# Nanobody design against a Clostridium GNAT family N-acetyltransferase

Target, a GNAT family N-acetyltransferase from Clostridium: EHFLEYYFTECEFFLKINKKNKLIGIFKGRTEFKNPNEVWIKYFLIDKEYRNYGLGSKVLNEILKYFSNDCGIFNFYTNIEDGQSNCIKFLLKNNFYILNSLNEFDIKNIVLKKRIIKT

Starting nanobody (numbered sequentially, not by an antibody scheme): QVQLQESGGGLVQPGGSLRLSCAASGSINNFLEMGWYRQTPGNQRELVATITVGGVTNYADSLKGRFTISRENAENTVYLQMNSLKPEDTAIYYCKYLRITSSDKLRQYWGQGTQVTVSS

This is the structural model for those sequences.
Amino acid sequence: EHFLEYYFTECEFFLKINKKNKLIGIFKGRTEFKNPNEVWIKYFLIDKEYRNYGLGSKVLNEILKYFSNDCGIFNFYTNIEDGQSNCIKFLLKNNFYILNSLNEFDIKNIVLKKRIIKT
Amino acid sequence: QVQLQESGGGLVQPGGSLRLSCAASGSINNFLEMGWYRQTPGNQRELVATITVGGVTNYADSLKGRFTISRENAENTVYLQMNSLKPEDTAIYYCKYLRITSSDKLRQYWGQGTQVTVSS
Repeated sequence: EHFLEYYFTECEFFLKINKKNKLIGIFKGRTEFKNPNEVWIKYFLIDKEYRNYGLGSKVLNEILKYFSNDCGIFNFYTNIEDGQSNCIKFLLKNNFYILNSLNEFDIKNIVLKKRIIKT
Repeated sequence: QVQLQESGGGLVQPGGSLRLSCAASGSINNFLEMGWYRQTPGNQRELVATITVGGVTNYADSLKGRFTISRENAENTVYLQMNSLKPEDTAIYYCKYLRITSSDKLRQYWGQGTQVTVSS
């Protein structure tokens, strides 16, 4: 059972999420080689038929565990635009927190961060 | 609309403690985050502490270990426990509430602020 397929170009990556040879989702983003290294999530999508019962959270955690265990990357970021509110709630439920200080007038974008502590 | 009622501020001597509370009411569904910010005259509001719907806390680095944010279950109320207070902690402390509206927009709401004064 292949859970993830990996595609890398330069600093970008594209992961296919499979269940028993059926594509059920995608995870796309980039790695920024800084001190410390960072992953920026651009796109995380699970097929509607497979949403609910915690599958999205399980898949997300497996992907983040891959980056932490195999790549040594513990800092994960995403930029969420207005109108993507369901993604925000899902990410906050999965232990991301809001990083950027908010403008008092217009909230166009928020940056979410998760830091995995190696144990 | 969200109404925020802050309490717990006041005058305290250096080394003392205060506990701020902030209760949210009104249109409080689709909660994302509550938090505390503070402001001194002539400066911008700065982060003190936040807590998300997922229970994740975040603190300003300069307040490491002295302040603790917590949230009461089933009540949209957050608390800020402030220990080992210093004169530099003197400020107006503002509560903030962040939610998603029924029209799928991010909205933030601010309290009126409560004064904390640390002075001998």

Every structure and binding outcome here was predicted by computation, not measured.

## CDR3 and the loop around target Asp82

In round 1, the p.Asp104Gly/p.Leu106Phe variant was predicted to perform better than the starting design. Binder Leu106 had rested against target Ile88 and Ile107. Phenylalanine kept both, reached the target's Ile80, Glu81, Asp82, Ser85, Asn109 and Ile110, and made a backbone hydrogen bond with Asp82. The larger ring probably filled this isoleucine-rich pocket more completely. Gly104 traded the aspartate's hydrogen bond to target Ser85 for a backbone-to-backbone bond with target Gly83. Elsewhere, the binder's framework Tyr37 met target Leu102. Both swaps were kept in the template, the best design so far and the base for subsequent rounds.

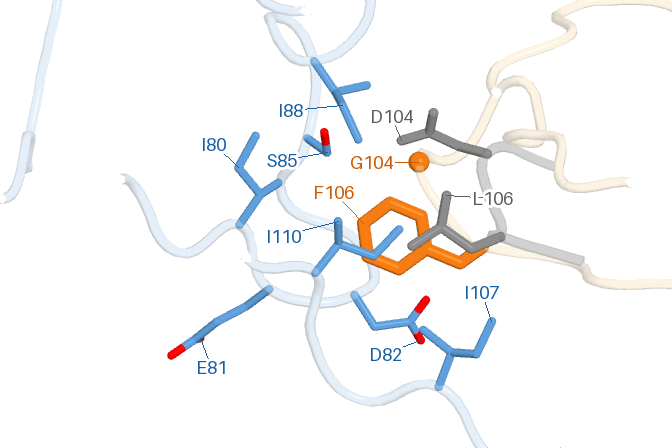
The p.Asp104Gly/p.Leu106Phe swaps near target Asp82, Ser85, Ile88 and Ile107, with old side chains gray, new ones orange and target residues blue. The close-ups each come from a single predicted structure, whose polar contacts are dashed; the discussion ignores those that don't recur across predictions.

## CDR1, the target helix and neighboring loops

Engineered into the template in round 2, p.Leu32Met/p.Ser103Ala/p.Lys105Asp greatly loosened predicted binding. Binder Leu32 had leaned on Ile88, Lys89 and Leu92 of a target helix, Ser103 had only grazed target Gly83, and Lys105 had formed a salt bridge with target Asp82. No reliable bound arrangement emerged, so the new contacts were unknown. Placing an aspartate beside Asp82 could have turned attraction into repulsion, and flexible methionine may have fitted the helix less well.

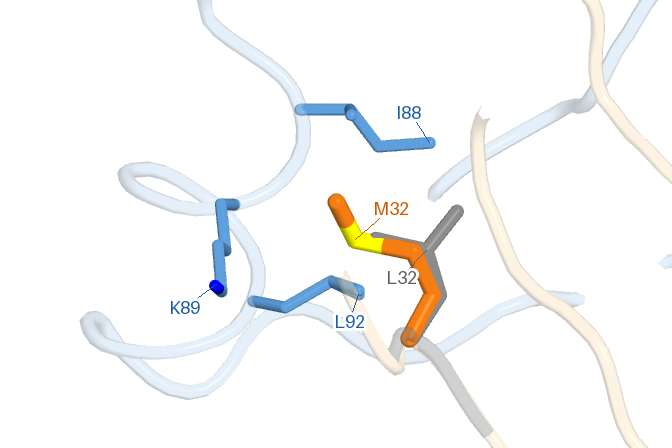
The p.Leu32Met swap, laid onto the template's pose beside target Ile88, Lys89 and Leu92.

Introducing p.Leu32Val/p.Val56Tyr in round 3 sharply decreased predicted affinity. Again the binder could not be placed with confidence. Valine may have been too short to reach the helix as Leu32 had. In CDR2, binder Val56 had sat against target Asn95 and Tyr97, where a tyrosine might have been too bulky.

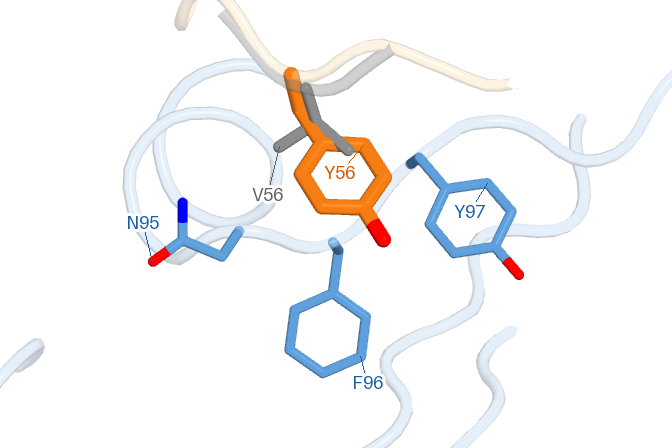
The p.Val56Tyr swap beside target Asn95, Phe96 and Tyr97.

The round 4 variant, p.Leu32Gly/p.Glu33Asp, was modelled to bind far less tightly than the template. Its position on the target was uncertain too. Glycine removed the side chain that had covered the helix, while aspartate shortened the one that had touched target Ile98. Losing that hydrophobic cover seemed the likelier cause, though neither swap was tried alone.

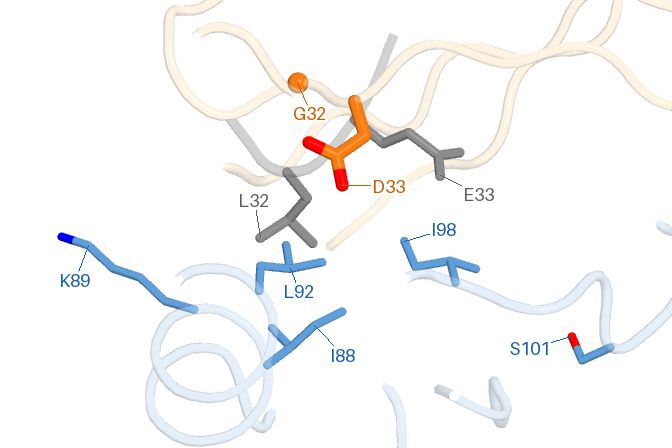
The p.Leu32Gly/p.Glu33Asp swaps near target Ile88, Lys89, Leu92 and Ile98.

Set against the template in round 5, p.Phe31Tyr/p.Phe106His showed far inferior predicted binding. No trustworthy complex was obtained. Binder Phe31 had merely brushed target Lys89, whereas Phe106 had been lodged among the target's isoleucines. That pointed toward the histidine, whose smaller, polar ring would be a poor match for hydrophobic surroundings.

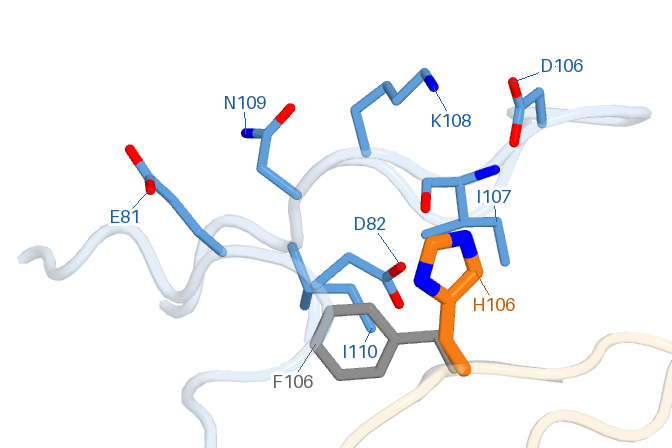
The p.Phe106His swap, laid onto the template's pose near target Glu81, Asp82, Ile107 and Ile110.

## CDR1 and CDR2 along target Leu92 to Ile98

In the presence of p.Glu33Gln/p.Gly54Tyr/p.Val56Thr in round 6, predicted binding appeared enhanced. Binder Gln33 kept the glutamate's contact with target Ile98 and added a hydrogen bond to its backbone. Unlike a charged carboxylate, an amide can donate such a bond as well as accept one. Gly54 had hardly reached the target, but Tyr54 lay against Leu92 and Lys93 of the helix, while the neighboring binder Val53 lost its contacts there. Thr56, similar in shape to valine, stayed against target Asn95 and Tyr97 and gained a hydrogen bond to Asn95.

Nearby, binder Asn58 formed a hydrogen bond with target Tyr97, and binder Leu32 and Leu98 both reached target Ile98. No single swap could be credited, and all three entered the template.

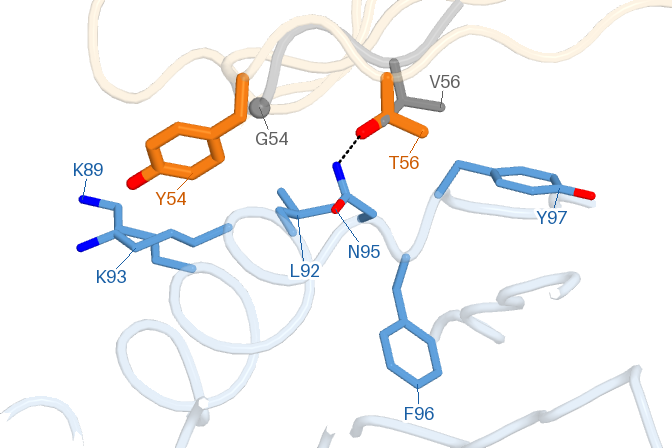
The p.Gly54Tyr/p.Val56Thr swaps beside target Leu92, Lys93, Asn95 and Tyr97.

## CDR3 contacts and their CDR1 and CDR2 partners

In round 7, p.Gln33Arg/p.Ile100Arg was predicted to perform far worse than the template. Binder Gln33 had bonded to the backbone of target Ile98, and Ile100 had touched target Ser85. The variant had no dependable docking position, but long, charged arginines may have been hard to accommodate at either site.

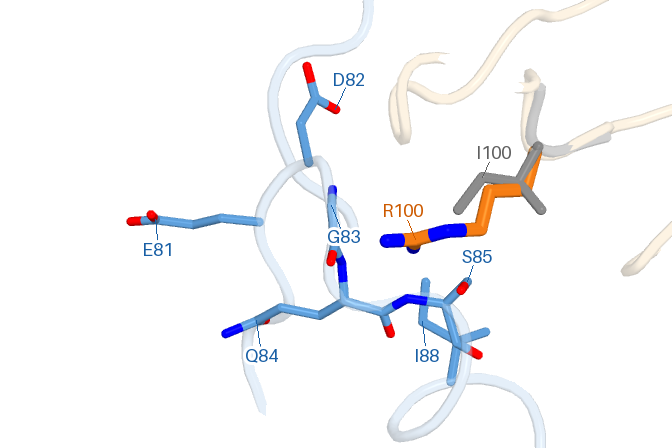
The p.Ile100Arg swap, laid onto the template's pose near target Asp82, Gly83, Ser85 and Ile88.

Built into the template in round 8, p.Thr52Leu/p.Phe106Val loosened predicted binding. Binder Leu52 kept the threonine's contacts with target Leu92 and Tyr97 and added Asn95. Val106 still touched target Ile107 and Ile110 and made a backbone bond with Ile107, but it let go of the rest of the pocket, including Ile80 and Ile88. Binder Leu32 also slipped off target Ile88 and Ile98. An underfilled pocket was the simplest explanation.

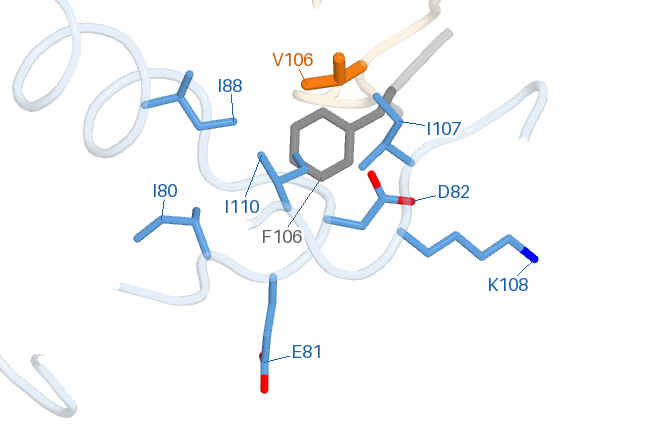
The p.Phe106Val swap among target Ile80, Ile88, Ile107 and Ile110.

Introducing p.Asn30Tyr/p.Tyr54Arg/p.Gln108Pro in round 9 decreased predicted affinity. Binder residue 30 went from skimming target Lys89 to making no lasting contact. Arg54 touched target Leu92 and Lys93 as the tyrosine had, but brought a positive charge close to that lysine. Pro108 stayed against target Ile107 yet lost the glutamine's hydrogen bond to the backbone of target Glu104. The charge, the missing bond or proline's rigidity could each have contributed.

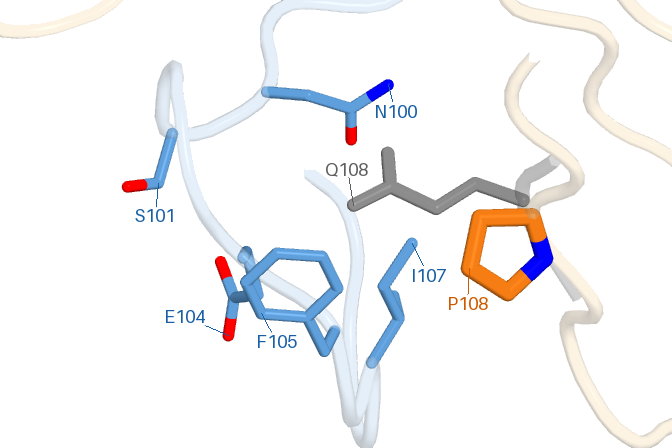
The p.Gln108Pro swap near target Glu104, Phe105 and Ile107.

## Positions 31 to 33 and the CDR3 loop

In round 10, the complex with p.Phe31Ile/p.Gln33Glu/p.Arg107Leu was computed to be less tight than the template's. Binder positions 31 and 107 had no stable target contact before or after. Glu33 still touched target Ile98 but lost the backbone hydrogen bond. The bond from binder Asn58 to target Tyr97 also disappeared, as did the contact between Phe106 and target Asp82. These losses may have mattered, although the other swaps could have acted through loop shape.

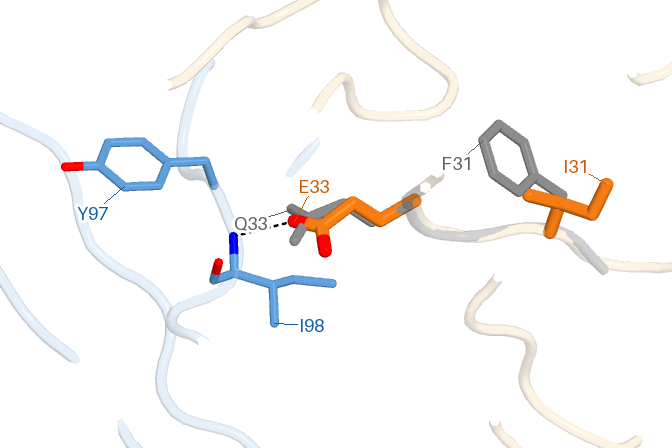
The p.Phe31Ile/p.Gln33Glu swaps, with target Tyr97 and Ile98.

Compared with the template in round 11, p.Leu32Phe/p.Lys96Tyr/p.Gly104Ser had inferior predicted binding. Binder Phe32 kept the leucine's contacts with target Ile88, Leu92 and Ile98 and added Lys89. Tyr96 settled against target Asn100, which the lysine had scarcely reached. Ser104 retained the backbone bond to target Gly83, and binder Lys105 formed a salt bridge with target Asp82. The contacts looked richer and did not explain the decline.

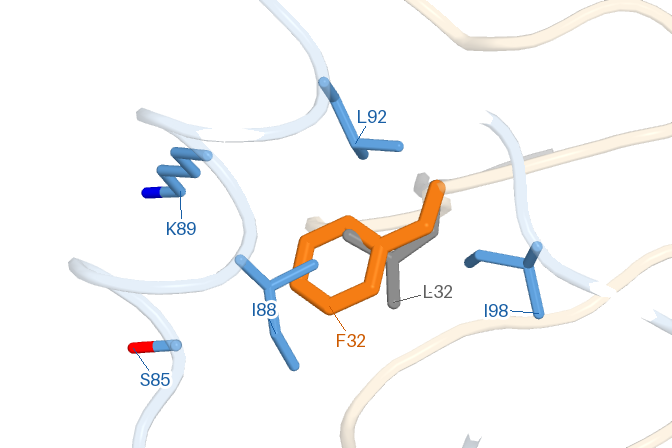
The p.Leu32Phe swap beside target Ile88, Lys89, Leu92 and Ile98.

With p.Gln33Asp/p.Thr101Asp/p.Lys105Arg in round 12, predicted binding appeared essentially unaffected, and the template was retained. Binder Asp33 touched target Ile98 without the backbone bond, and Asn58 lost its bond to target Tyr97. Position 101 stayed clear of the target. Arg105 made firmer contact with target Asp82 than the lysine had, while binder Leu32 and Tyr54 reached target Lys89. Gains may have offset losses, but the tie suggested that neither hydrogen bond was indispensable.

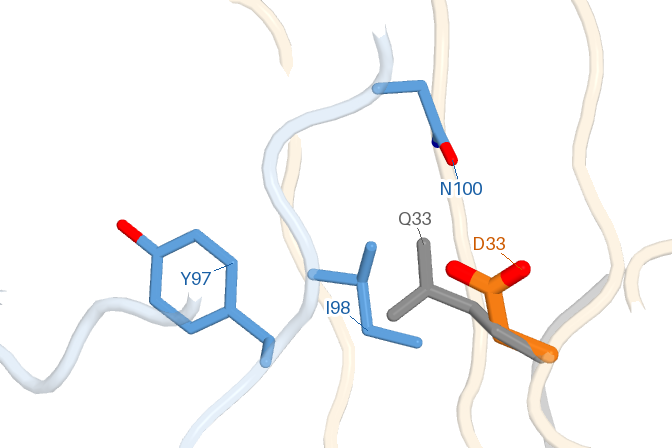
The p.Gln33Asp swap near target Tyr97, Ile98 and Asn100.

In round 13, p.Asn30Leu/p.Leu32Phe was expected to perform worse than the template. Binder Leu30 lost the asparagine's faint contact with target Lys89. Phe32 this time touched only target Leu92, giving up Ile88 and Ile98, although binder Ile100 picked up Ile88. Both Phe32 variants fell behind despite different contacts, hinting that a rigid ring suited this helix face less well than leucine.

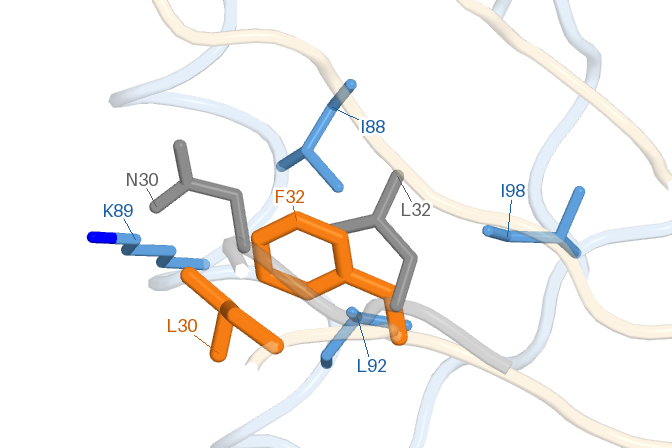
The p.Asn30Leu/p.Leu32Phe swaps near target Ile88, Lys89, Leu92 and Ile98.

## The CDR3 tip and the CDR2 edge

Added to the template in round 14, p.Gly104Asp/p.Lys105Arg preserved predicted binding and was not carried forward. Binder Asp104 kept the backbone bond to target Gly83 and regained its original hydrogen bond to target Ser85. Arg105 formed a salt bridge with target Asp82, which the lysine had only skirted. These polar gains brought no clear benefit, perhaps because water competes for exposed groups. Since Asp104 was tolerated here, Phe106 probably supplied most of the round 1 gain.

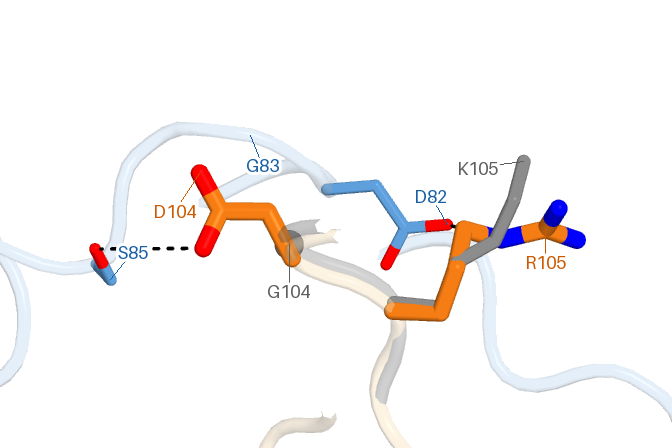
The p.Gly104Asp/p.Lys105Arg swaps beside target Asp82, Gly83 and Ser85.

Introducing p.Thr56Glu/p.Leu98His/p.Gly104Arg in round 15 lowered predicted affinity. Binder Glu56 still hydrogen-bonded to target Asn95 but no longer nestled against it or Tyr97. His98 kept the leucine's contact with target Ile98, though with a more polar surface, and Arg104 kept the backbone bond to target Gly83. Binder Thr52 lost target Tyr97, and Phe106 lost target Lys108 and Asn109. Poorer packing seemed to outweigh a new salt bridge between binder Asp61 and target Arg115.

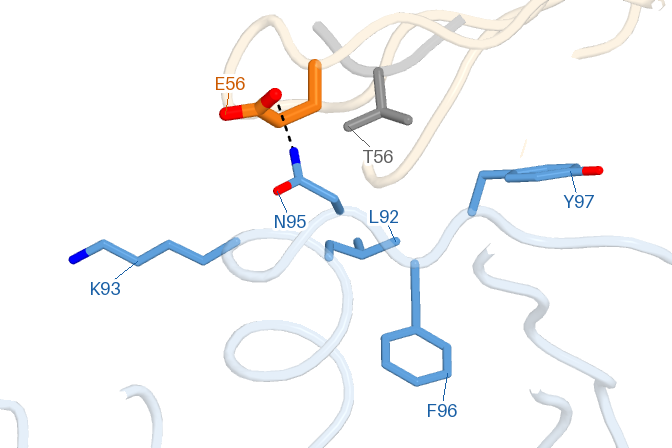
The p.Thr56Glu swap near target Asn95, Phe96 and Tyr97.

The round 16 variant, p.Thr56Met/p.Asn58His, was predicted to bind less tightly than the template. Binder His58 reproduced the asparagine's contact and hydrogen bond with target Tyr97. Met56 touched target Asn95 but lost both the hydrogen bond to it and the contact with Tyr97, suggesting that a compact side chain fitted better. Farther away, binder Gly104 lost its bond to target Gly83. New salt bridges to target Asp106 and Arg115 apparently did not compensate.

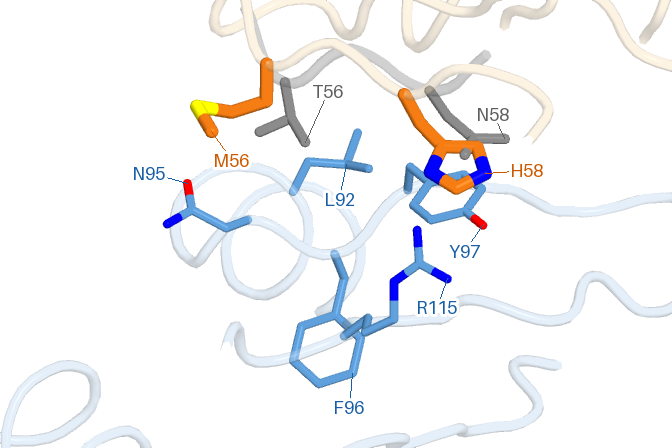
The p.Thr56Met/p.Asn58His swaps near target Asn95, Tyr97 and Arg115.

When p.Asn58Val/p.Lys96Ser/p.Phe106Trp was set against the template in round 17, its predicted binding was inferior. Binder Val58 touched target Tyr97 but could not hydrogen-bond to it, while Ser96 gained a bond to target Asn100. Trp106 hydrogen-bonded to target Asp82 and kept Ile88, Ile107 and Ile110, but lost Ile80, Glu81, Lys108 and Asn109. The larger ring may have been unable to seat as phenylalanine did.

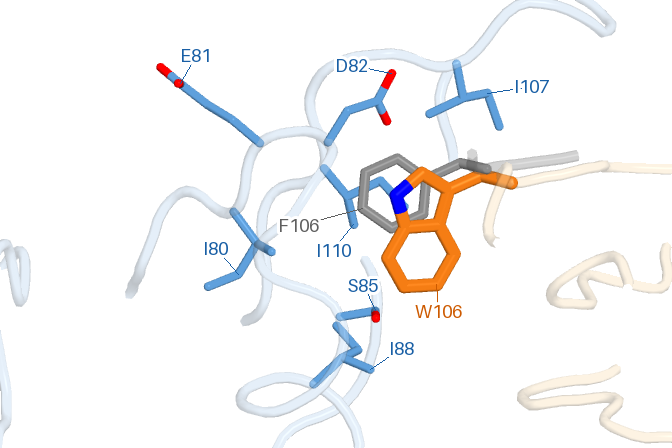
The p.Phe106Trp swap among target Ile80, Asp82, Ile88, Ile107 and Ile110.

## The whole interface

The best design was the round 6 template, carrying p.Glu33Gln/p.Gly54Tyr/p.Val56Thr/p.Asp104Gly/p.Leu106Phe. It was predicted to bind far better than the start, with moderate confidence in the modelled interface.

Final sequence: QVQLQESGGGLVQPGGSLRLSCAASGSINNFLQMGWYRQTPGNQRELVATITVYGTTNYADSLKGRFTISRENAENTVYLQMNSLKPEDTAIYYCKYLRITSSGKFRQYWGQGTQVTVSS

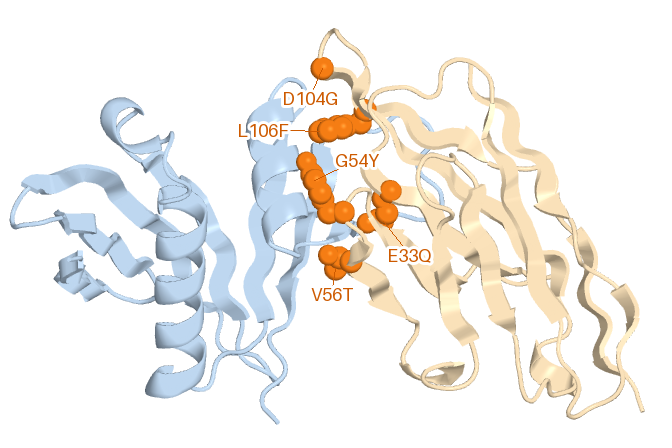
The final complex, with the target pale blue, the binder pale orange and side chains that differ from the start as orange spheres.

Every round combined swaps, so preferences at individual positions remained inferences. The predictions favored well-fitted hydrophobic side chains at two binder positions: Phe106 among target Ile80, Ile88, Ile107 and Ile110, and Leu32 across target Ile88, Leu92 and Ile98. Every variant replacing either fared worse, whether the newcomer was smaller, larger or more polar.

Around those anchors, the predictions favored Tyr54 against target Leu92 and Lys93, compact Thr56 at target Asn95 and Tyr97, and Asn58 at Tyr97. Gln33 and Gln108 offered amides to the target backbone, although Asp33 was tolerated in one combination. At the CDR3 tip, glycine or aspartate served at 104, and lysine or arginine at 105 facing target Asp82.

The predictions argued against long or bulky residues at 56, arginine at 33 or 100, and an acid at 105. Extra salt bridges at the rim did not appear to make up for lost packing.